# Single edits to a minibinder against a Kineosporia Imm1 family immunity protein

The target was an Imm1 family immunity protein from Kineosporia. Its site consisted mainly of strands and loops, with acidic side chains interspersed among nonpolar ones.

Target sequence: MTSTPSEASSATGRNGGGRRSPLMLQWSRDESSGMPLEALVADRSELAAVLARIQAQAGQEGIGSMVHVWAPGTLHDVGPGPQEPEVHIETVIGDPAGAGLRWLGEVDALQAFNPDRIAPQGPITFDNCGNADEFPPSVFRLTLTDVQDILTEYLETGNRTATLAWTSLAFMGDPEP

Starting minibinder, 79 residues: MTAEELMALLDQSRARAKAIVRRAGKYGLEPKNREVFEANYDRALAALEALEERGVLPPEEIEAHRAELEEVREKLDAL

Co-folded model of the target and the binder:
């Protein structure tokens, strides 16, 4: 007689709202391989540790870092090319002037902001997987804590948080307000 | 802009320009990376000139900052 609950193959809770889905994070570029650094995080503690590592690396390098984030479990076919996630998050962290996050979903492309923070004085340059790139000041109205909160809610629930404000994407060269 | 904001812009833009030079040394200098370097160099220089015009820094500090920017440019040009 063996009653081992561990043999229950029930599975896997692919069923519904609130389902946690691991996130892939990619940033920087490994000098020897030429490929991005990666981390797959399964919970908020792992996410916080990876974000803290990226923040520290950016501080030592003197330049912020874009982190590309998606949930591999949401990859799906959208045509003849490679599969795509339901949302691709671009977040820039590590610059002392501020952090930014863009939510590139299938329906909405939005950037987050904290209404209590003003934009920095000018565009911010960052590392995008080994290349230099920039975004306009209005992208950078978050703290690292704000970024972590957005990503934690996405990790834990699959949802875009309502606890911060969202607006349309800003691009270099757009008219200033 | 306040003097404090100008100092931050100077320091941050110079740091970004220096980081671009280091990355170009590792990965090669692509045209886009040079373009972004120039933007940061120009922002740092403009901030320094604004600080100089306001007279908020001693002349020897102004010249030290100018020399640092020139050095960053020289390192890029040597790649």
């Amino acid at each position: 007689m063996t009653s081992t609950p561990s043999e229950a193959s029930s599975a896997t809770g692919r069923n519904g709202g609130g389902r946690r889905s691991p996130l892939m994070l990619q940033w920087s570029r490994d000098e020897s391989s030429g490929m991005p650094l990666e981390a797959l995080v399964a919970d908020r503690s792992e996410l916080a540790a990876v974000l803290a590592r990226i923040q520290a690396q950016a501080g030592q390098e003197g330049i912020g870092s874009m982190v590309h984030v998606w949930a591999p479990g949401t990859l799906h076919d959208v045509g003849p090319g490679p599969q795509e996630p339901e949302v691709h998050i671009e977040t820039v962290i590590g610059d002392p002037a501020g952090a930014g996050l863009r939510w590139l979903g299938e329906v909405d492309a939005l950037q987050a902001f904290n209404p209590d923070r003003i934009a920095p004085q000018g565009p911010i340059t960052f590392d995008n997987c080994g290349n230099a790139d920039e975004f306009p000041p209005s992208v950078f109205r978050l703290t690292l804590t704000d970024v972590q909160d957005i990503l934690t809610e996405y990790l834990e629930t699959g949802n875009r948080t309502a606890t911060l404000a969202w607006t349309s994407l800003a691009f270099m060269g757009d008219p200033e307000p | 802009m306040t003097a404090e904001e100008l100092m931050a812009l100077l320091d941050q833009s110079r740091a970004r320009a220096k980081a671009i030079v280091r990355r170009a040394g590792k990965y090669g200098l692509e045209p886009k990376n040079r373009e972004v370097f120039e933007a940061n160099y120009d922002r740092a220089l403009a901030a320094l000139e604004a600080l100089e015009e306001r007279g908020v820094l001693p002349p020897e500090e102004i010249e030290a900052h100018r020399a640092e920017l020139e050095e960053v440019r020289e390192k890029l040009d040597a790649l």

In the starting model, binder helix 1 ran from target P96 past I63 and D127 to the R29–E31 loop, while helix 2 lay against target T125 and the A132–E134 strand. All structures and binding outcomes described here were computed, and none was measured in an assay. Each variant carried one edit and was compared with the working design, the best sequence up to that point.

## R16M

Replacing R16 in binder helix 1 with methionine was predicted to weaken binding. The arginine had formed a salt bridge with target D95 and rested against target I124 and T125. Methionine is long but uncharged, and the variant could not be placed reliably, which suggested a role for the salt bridge. R16 was retained.

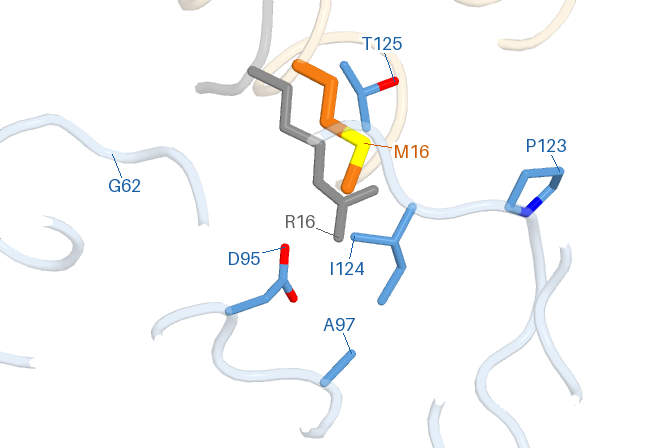
Binder edit R16M near target D95, I124 and T125, with the old side chain gray, the new one orange and target residues blue. These views use one predicted model apiece and draw its polar contacts as dashes; the text follows the consensus of the predictions, so the two can differ.

## N33V

N33V, in binder helix 2, was predicted to be neutral and was not adopted. The asparagine had hydrogen-bonded to the backbone of target A132, whereas valine made no persistent contact. In this setting, the asparagine's bond apparently brought little net benefit.

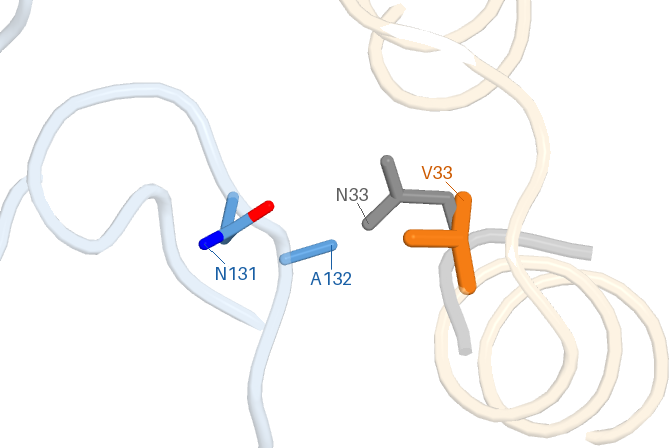
Binder edit N33V beside target N131 and A132.

## N40G

Predicted affinity rose sharply with N40G, also in binder helix 2. The asparagine's hydrogen bond to target T125 disappeared, and glycine had no lasting contact of its own. Elsewhere, however, binder R16 now reached target I63, and binder N33 touched and hydrogen-bonded to target N131. Although glycine usually destabilizes a helix, removing the side chain may have let the binder settle better against the target strands. N40G entered the working design.

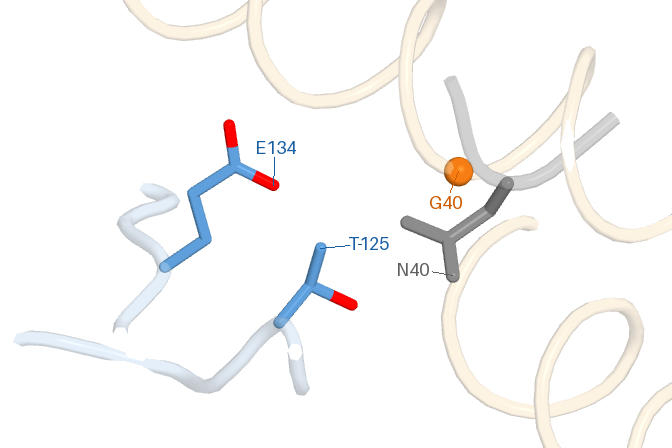
Binder edit N40G with target T125 and E134.

## R16T on the N40G design

Threonine at binder position 16 brought a large predicted loss and was discarded. Arginine had spanned target I63, I124 and T125 while pairing with D95, and no dependable binding arrangement emerged without it. The short, neutral threonine probably lacked both the reach and the charge for this role.

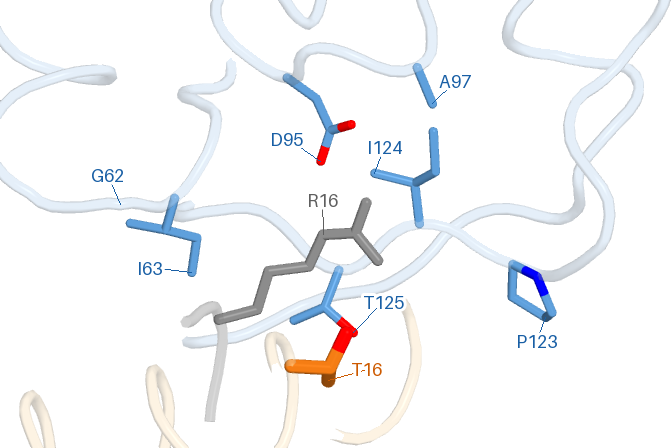
Binder edit R16T among target I63, D95, I124 and T125.

## R16A

R16A was predicted to be strongly deleterious. A methyl group can neither pair with target D95 nor cover the surface that arginine occupied across I63, I124 and T125. The variant's placement was uncertain, and the binder kept R16.

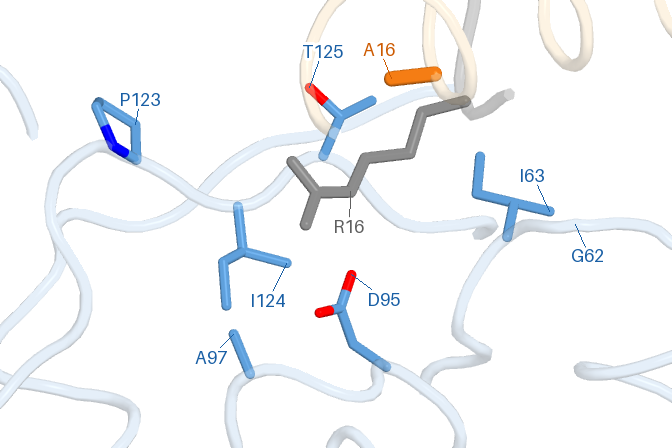
Binder edit R16A near target I63, D95, I124 and T125.

## R23Y

With R23Y in binder helix 1, predicted affinity fell steeply. Tyrosine still lay against target D127 and also touched I63, but the arginine's salt bridge to D127 was gone. Binder N33 also lost its interactions with target N131 and its packing against A132. Aromatic contact seemed a poor substitute for charge pairing here, and R23 stayed.

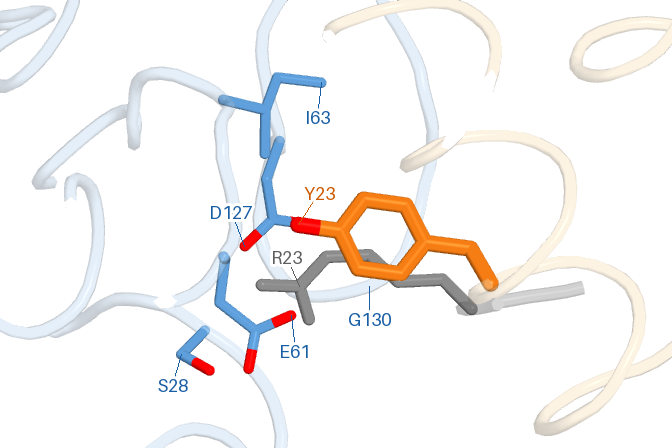
Binder edit R23Y beside target I63 and D127.

## N33S

N33S was predicted to strengthen binding and was carried forward. Serine preserved the backbone hydrogen bond and close contact with target A132 but gave up the interactions with N131, while binder V36 gained contact with target E134. The shorter polar side chain may have allowed helix 2 a better fit along the strand. Valine, neutral before N40G was introduced, could not have supplied a side-chain hydrogen bond.

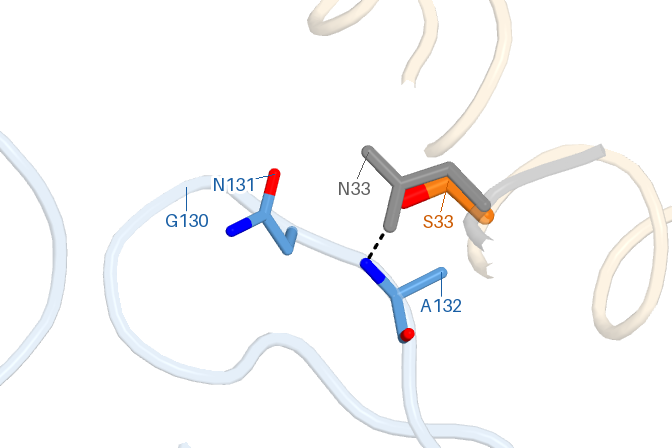
Binder edit N33S with target G130, N131 and A132.

## Q12W on the N33S/N40G design

Tryptophan in place of Q12, in binder helix 1, was predicted to be very harmful. Glutamine had rested against target P96, whereas the variant had no well-defined position on the target. Aromatic rings often stack well on proline, but the indole may have been too bulky here. The edit was dropped.

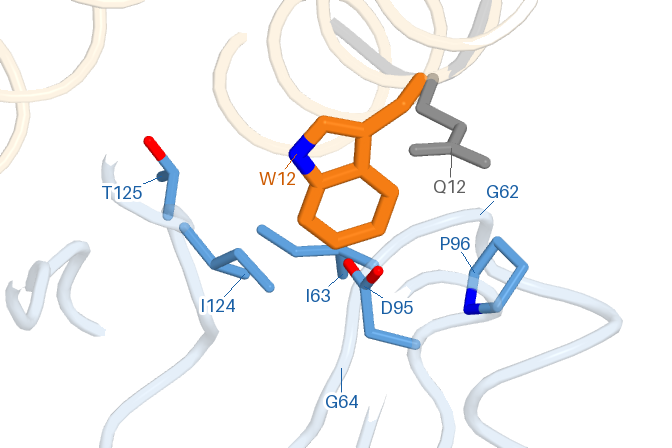
Binder edit Q12W near target D95 and P96, with the variant laid onto the earlier design's pose.

## R16T on the N33S/N40G design

In this background, R16T was predicted to weaken binding greatly. Threonine touched target I63 and T125 and hydrogen-bonded to the backbone of G62, but lacked arginine's contact with I124 and salt bridge to D95. The new bond apparently could not compensate, and the working design was unchanged.

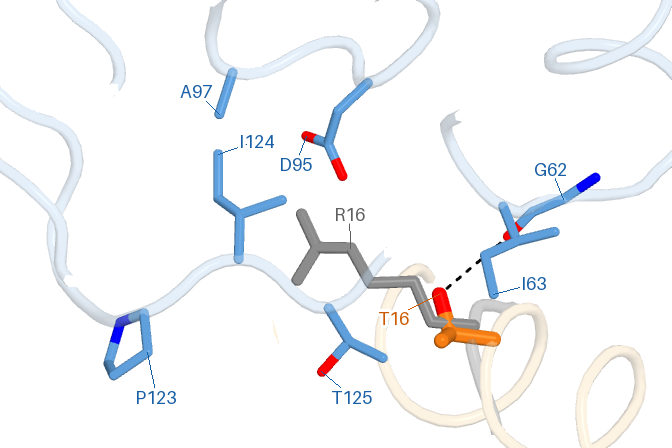
Binder edit R16T with target G62, I63, D95 and T125.

## V36L

V36L, in binder helix 2, gave a large predicted loss and was set aside. Leucine met the same target residues as valine, namely T125, A132, D133 and E134, although binder S33 no longer sat snugly against target A132. These contacts hardly explained the size of the effect. Possibly the longer side chain held the helix away from the strand.

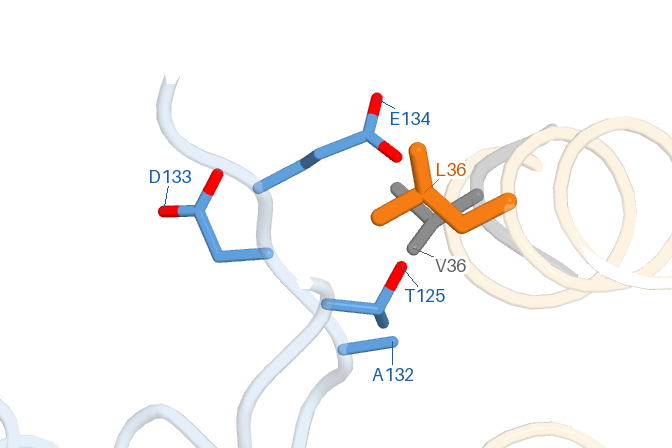
Binder edit V36L beside target T125, A132, D133 and E134.

## Q12K

Lysine at binder position 12 was predicted to be highly deleterious. Glutamine's contact with target P96 gave way to a model with no reliable placement. Added positive charge therefore did not appear to suit every part of this acidic site, and Q12 was retained.

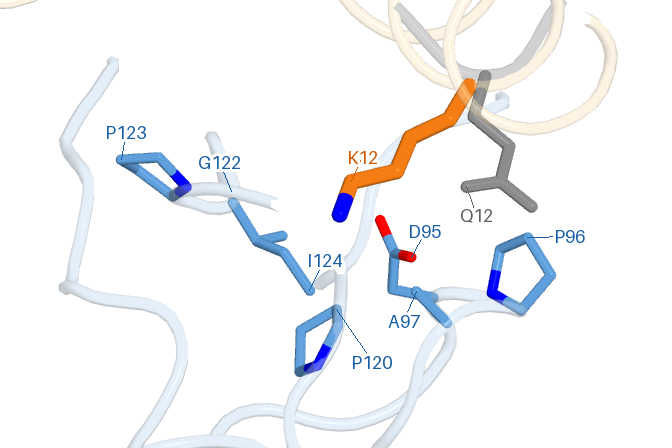
Binder edit Q12K near target D95, P96 and A97, with the variant superimposed on the earlier design's pose.

## Y27F

Y27F, in binder helix 1, produced a predicted gain and joined the working design. The tyrosine's hydrogen bond to the backbone of target R29 was lost, but phenylalanine remained against target R29 and E31 and also reached D30. Without the hydroxyl, the ring may have fitted the loop more closely or been less costly to remove from water.

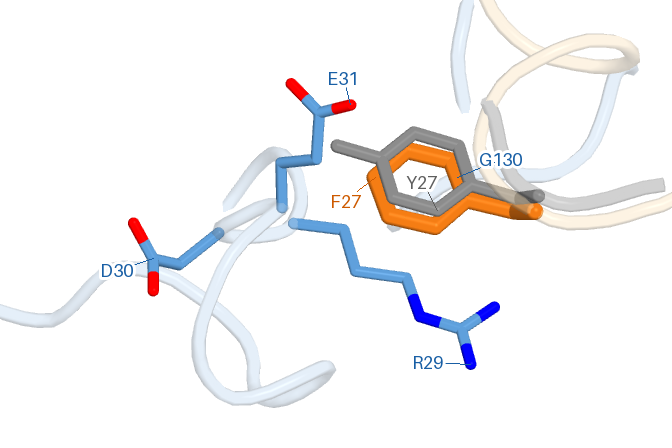
Binder edit Y27F alongside target R29, D30 and E31.

## R16T on the Y27F/N33S/N40G design

When R16T was made in the updated working design, predicted affinity again fell sharply. Threonine kept the contact with target T125 but lost I63 and the D95 salt bridge. Binder A15 also parted from target G62, while binder E30 gained contact with target N131. The accumulated edits had apparently not relieved the dependence on arginine, which was kept.

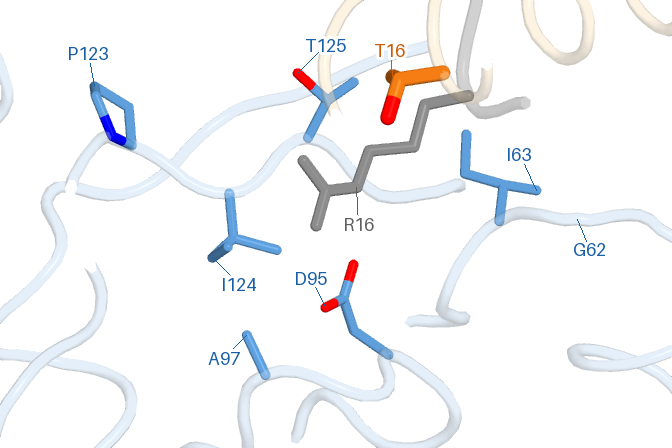
Binder edit R16T near target G62, I63, D95 and T125.

## E30S

E30S, in the loop between binder helices 1 and 2, left predicted binding essentially unchanged. Glutamate and serine each only grazed target N131, consistent with a peripheral position. The edit was not carried forward.

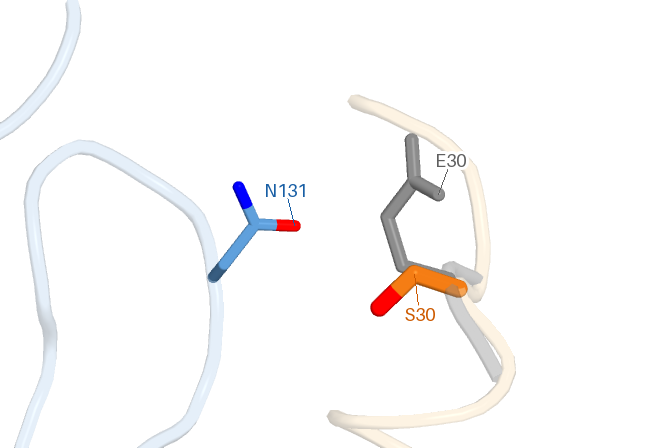
Binder edit E30S next to target N131.

## Q12W on the Y27F/N33S/N40G design

Here Q12W was predicted to weaken binding substantially and was rejected. The binder shifted on the target, tryptophan found no stable partner to replace target P96, and binder I20 lost contact with target T125. The shift suggested that the original arrangement could not readily accommodate the large ring.

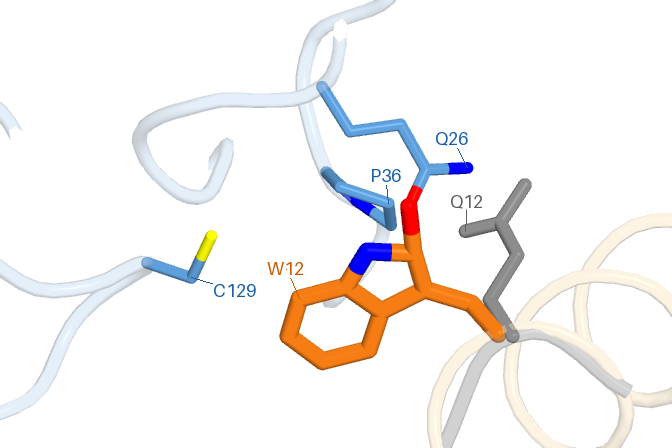
Binder edit Q12W with target Q26, P36 and C129, showing the old binder laid onto the new pose.

## K32T

K32T, in binder helix 2, was predicted to be severely harmful. Lysine had formed a salt bridge with target D133, which neutral threonine cannot do, and the variant yielded no trustworthy binding geometry. That charge pair probably helped to anchor the helix, and K32 remained.

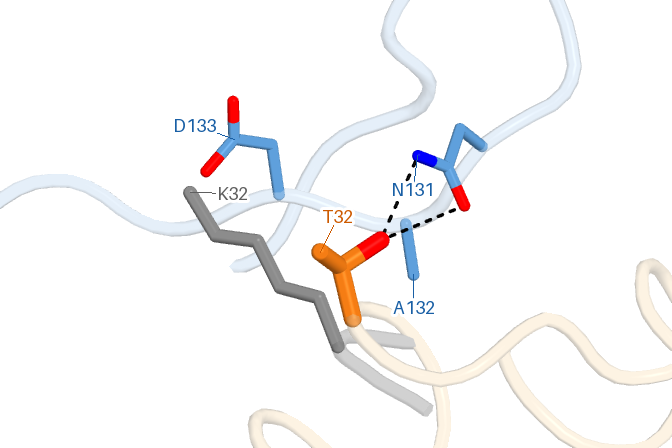
Binder edit K32T near target N131, A132 and D133.

## The Y27F/N33S/N40G design

The best design overall combined Y27F, N33S and N40G, with a large predicted gain over the start and a confidently modelled interface.

Final sequence: MTAEELMALLDQSRARAKAIVRRAGKFGLEPKSREVFEAGYDRALAALEALEERGVLPPEEIEAHRAELEEVREKLDAL

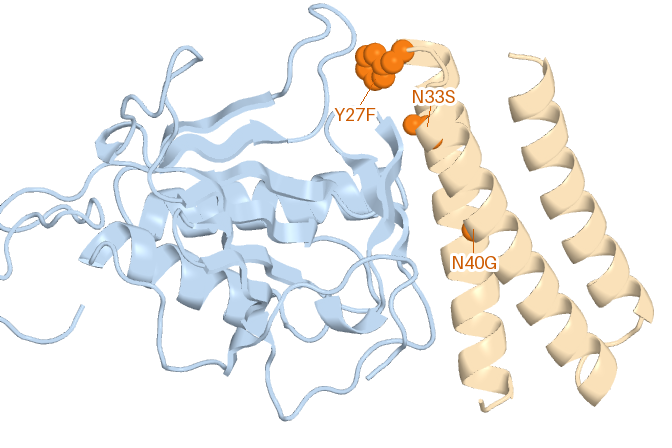
The final complex, with the target pale blue, the binder pale orange and the side chains that differ from the start as orange spheres.

The predictions favored long, basic binder side chains opposite the target's aspartates: R16 with D95, R23 with D127 and K32 with D133. Every uncharged replacement tried at these positions was predicted to be harmful. On helix 1, they also favored phenylalanine at position 27 against the target's R29–E31 loop, and glutamine at position 12 beside target P96.

Where binder helix 2 met the target strands, the predictions preferred compact residues: glycine at 40, valine at 36 and, at 33, a serine able to hydrogen-bond to the backbone of target A132. Fit seemed to matter more than keeping every hydrogen bond, since each adopted edit gave one up. The models argued against enlarging binder V36 to leucine, placing tryptophan or lysine at position 12, and trading the salt bridges to target aspartates for uncharged contacts.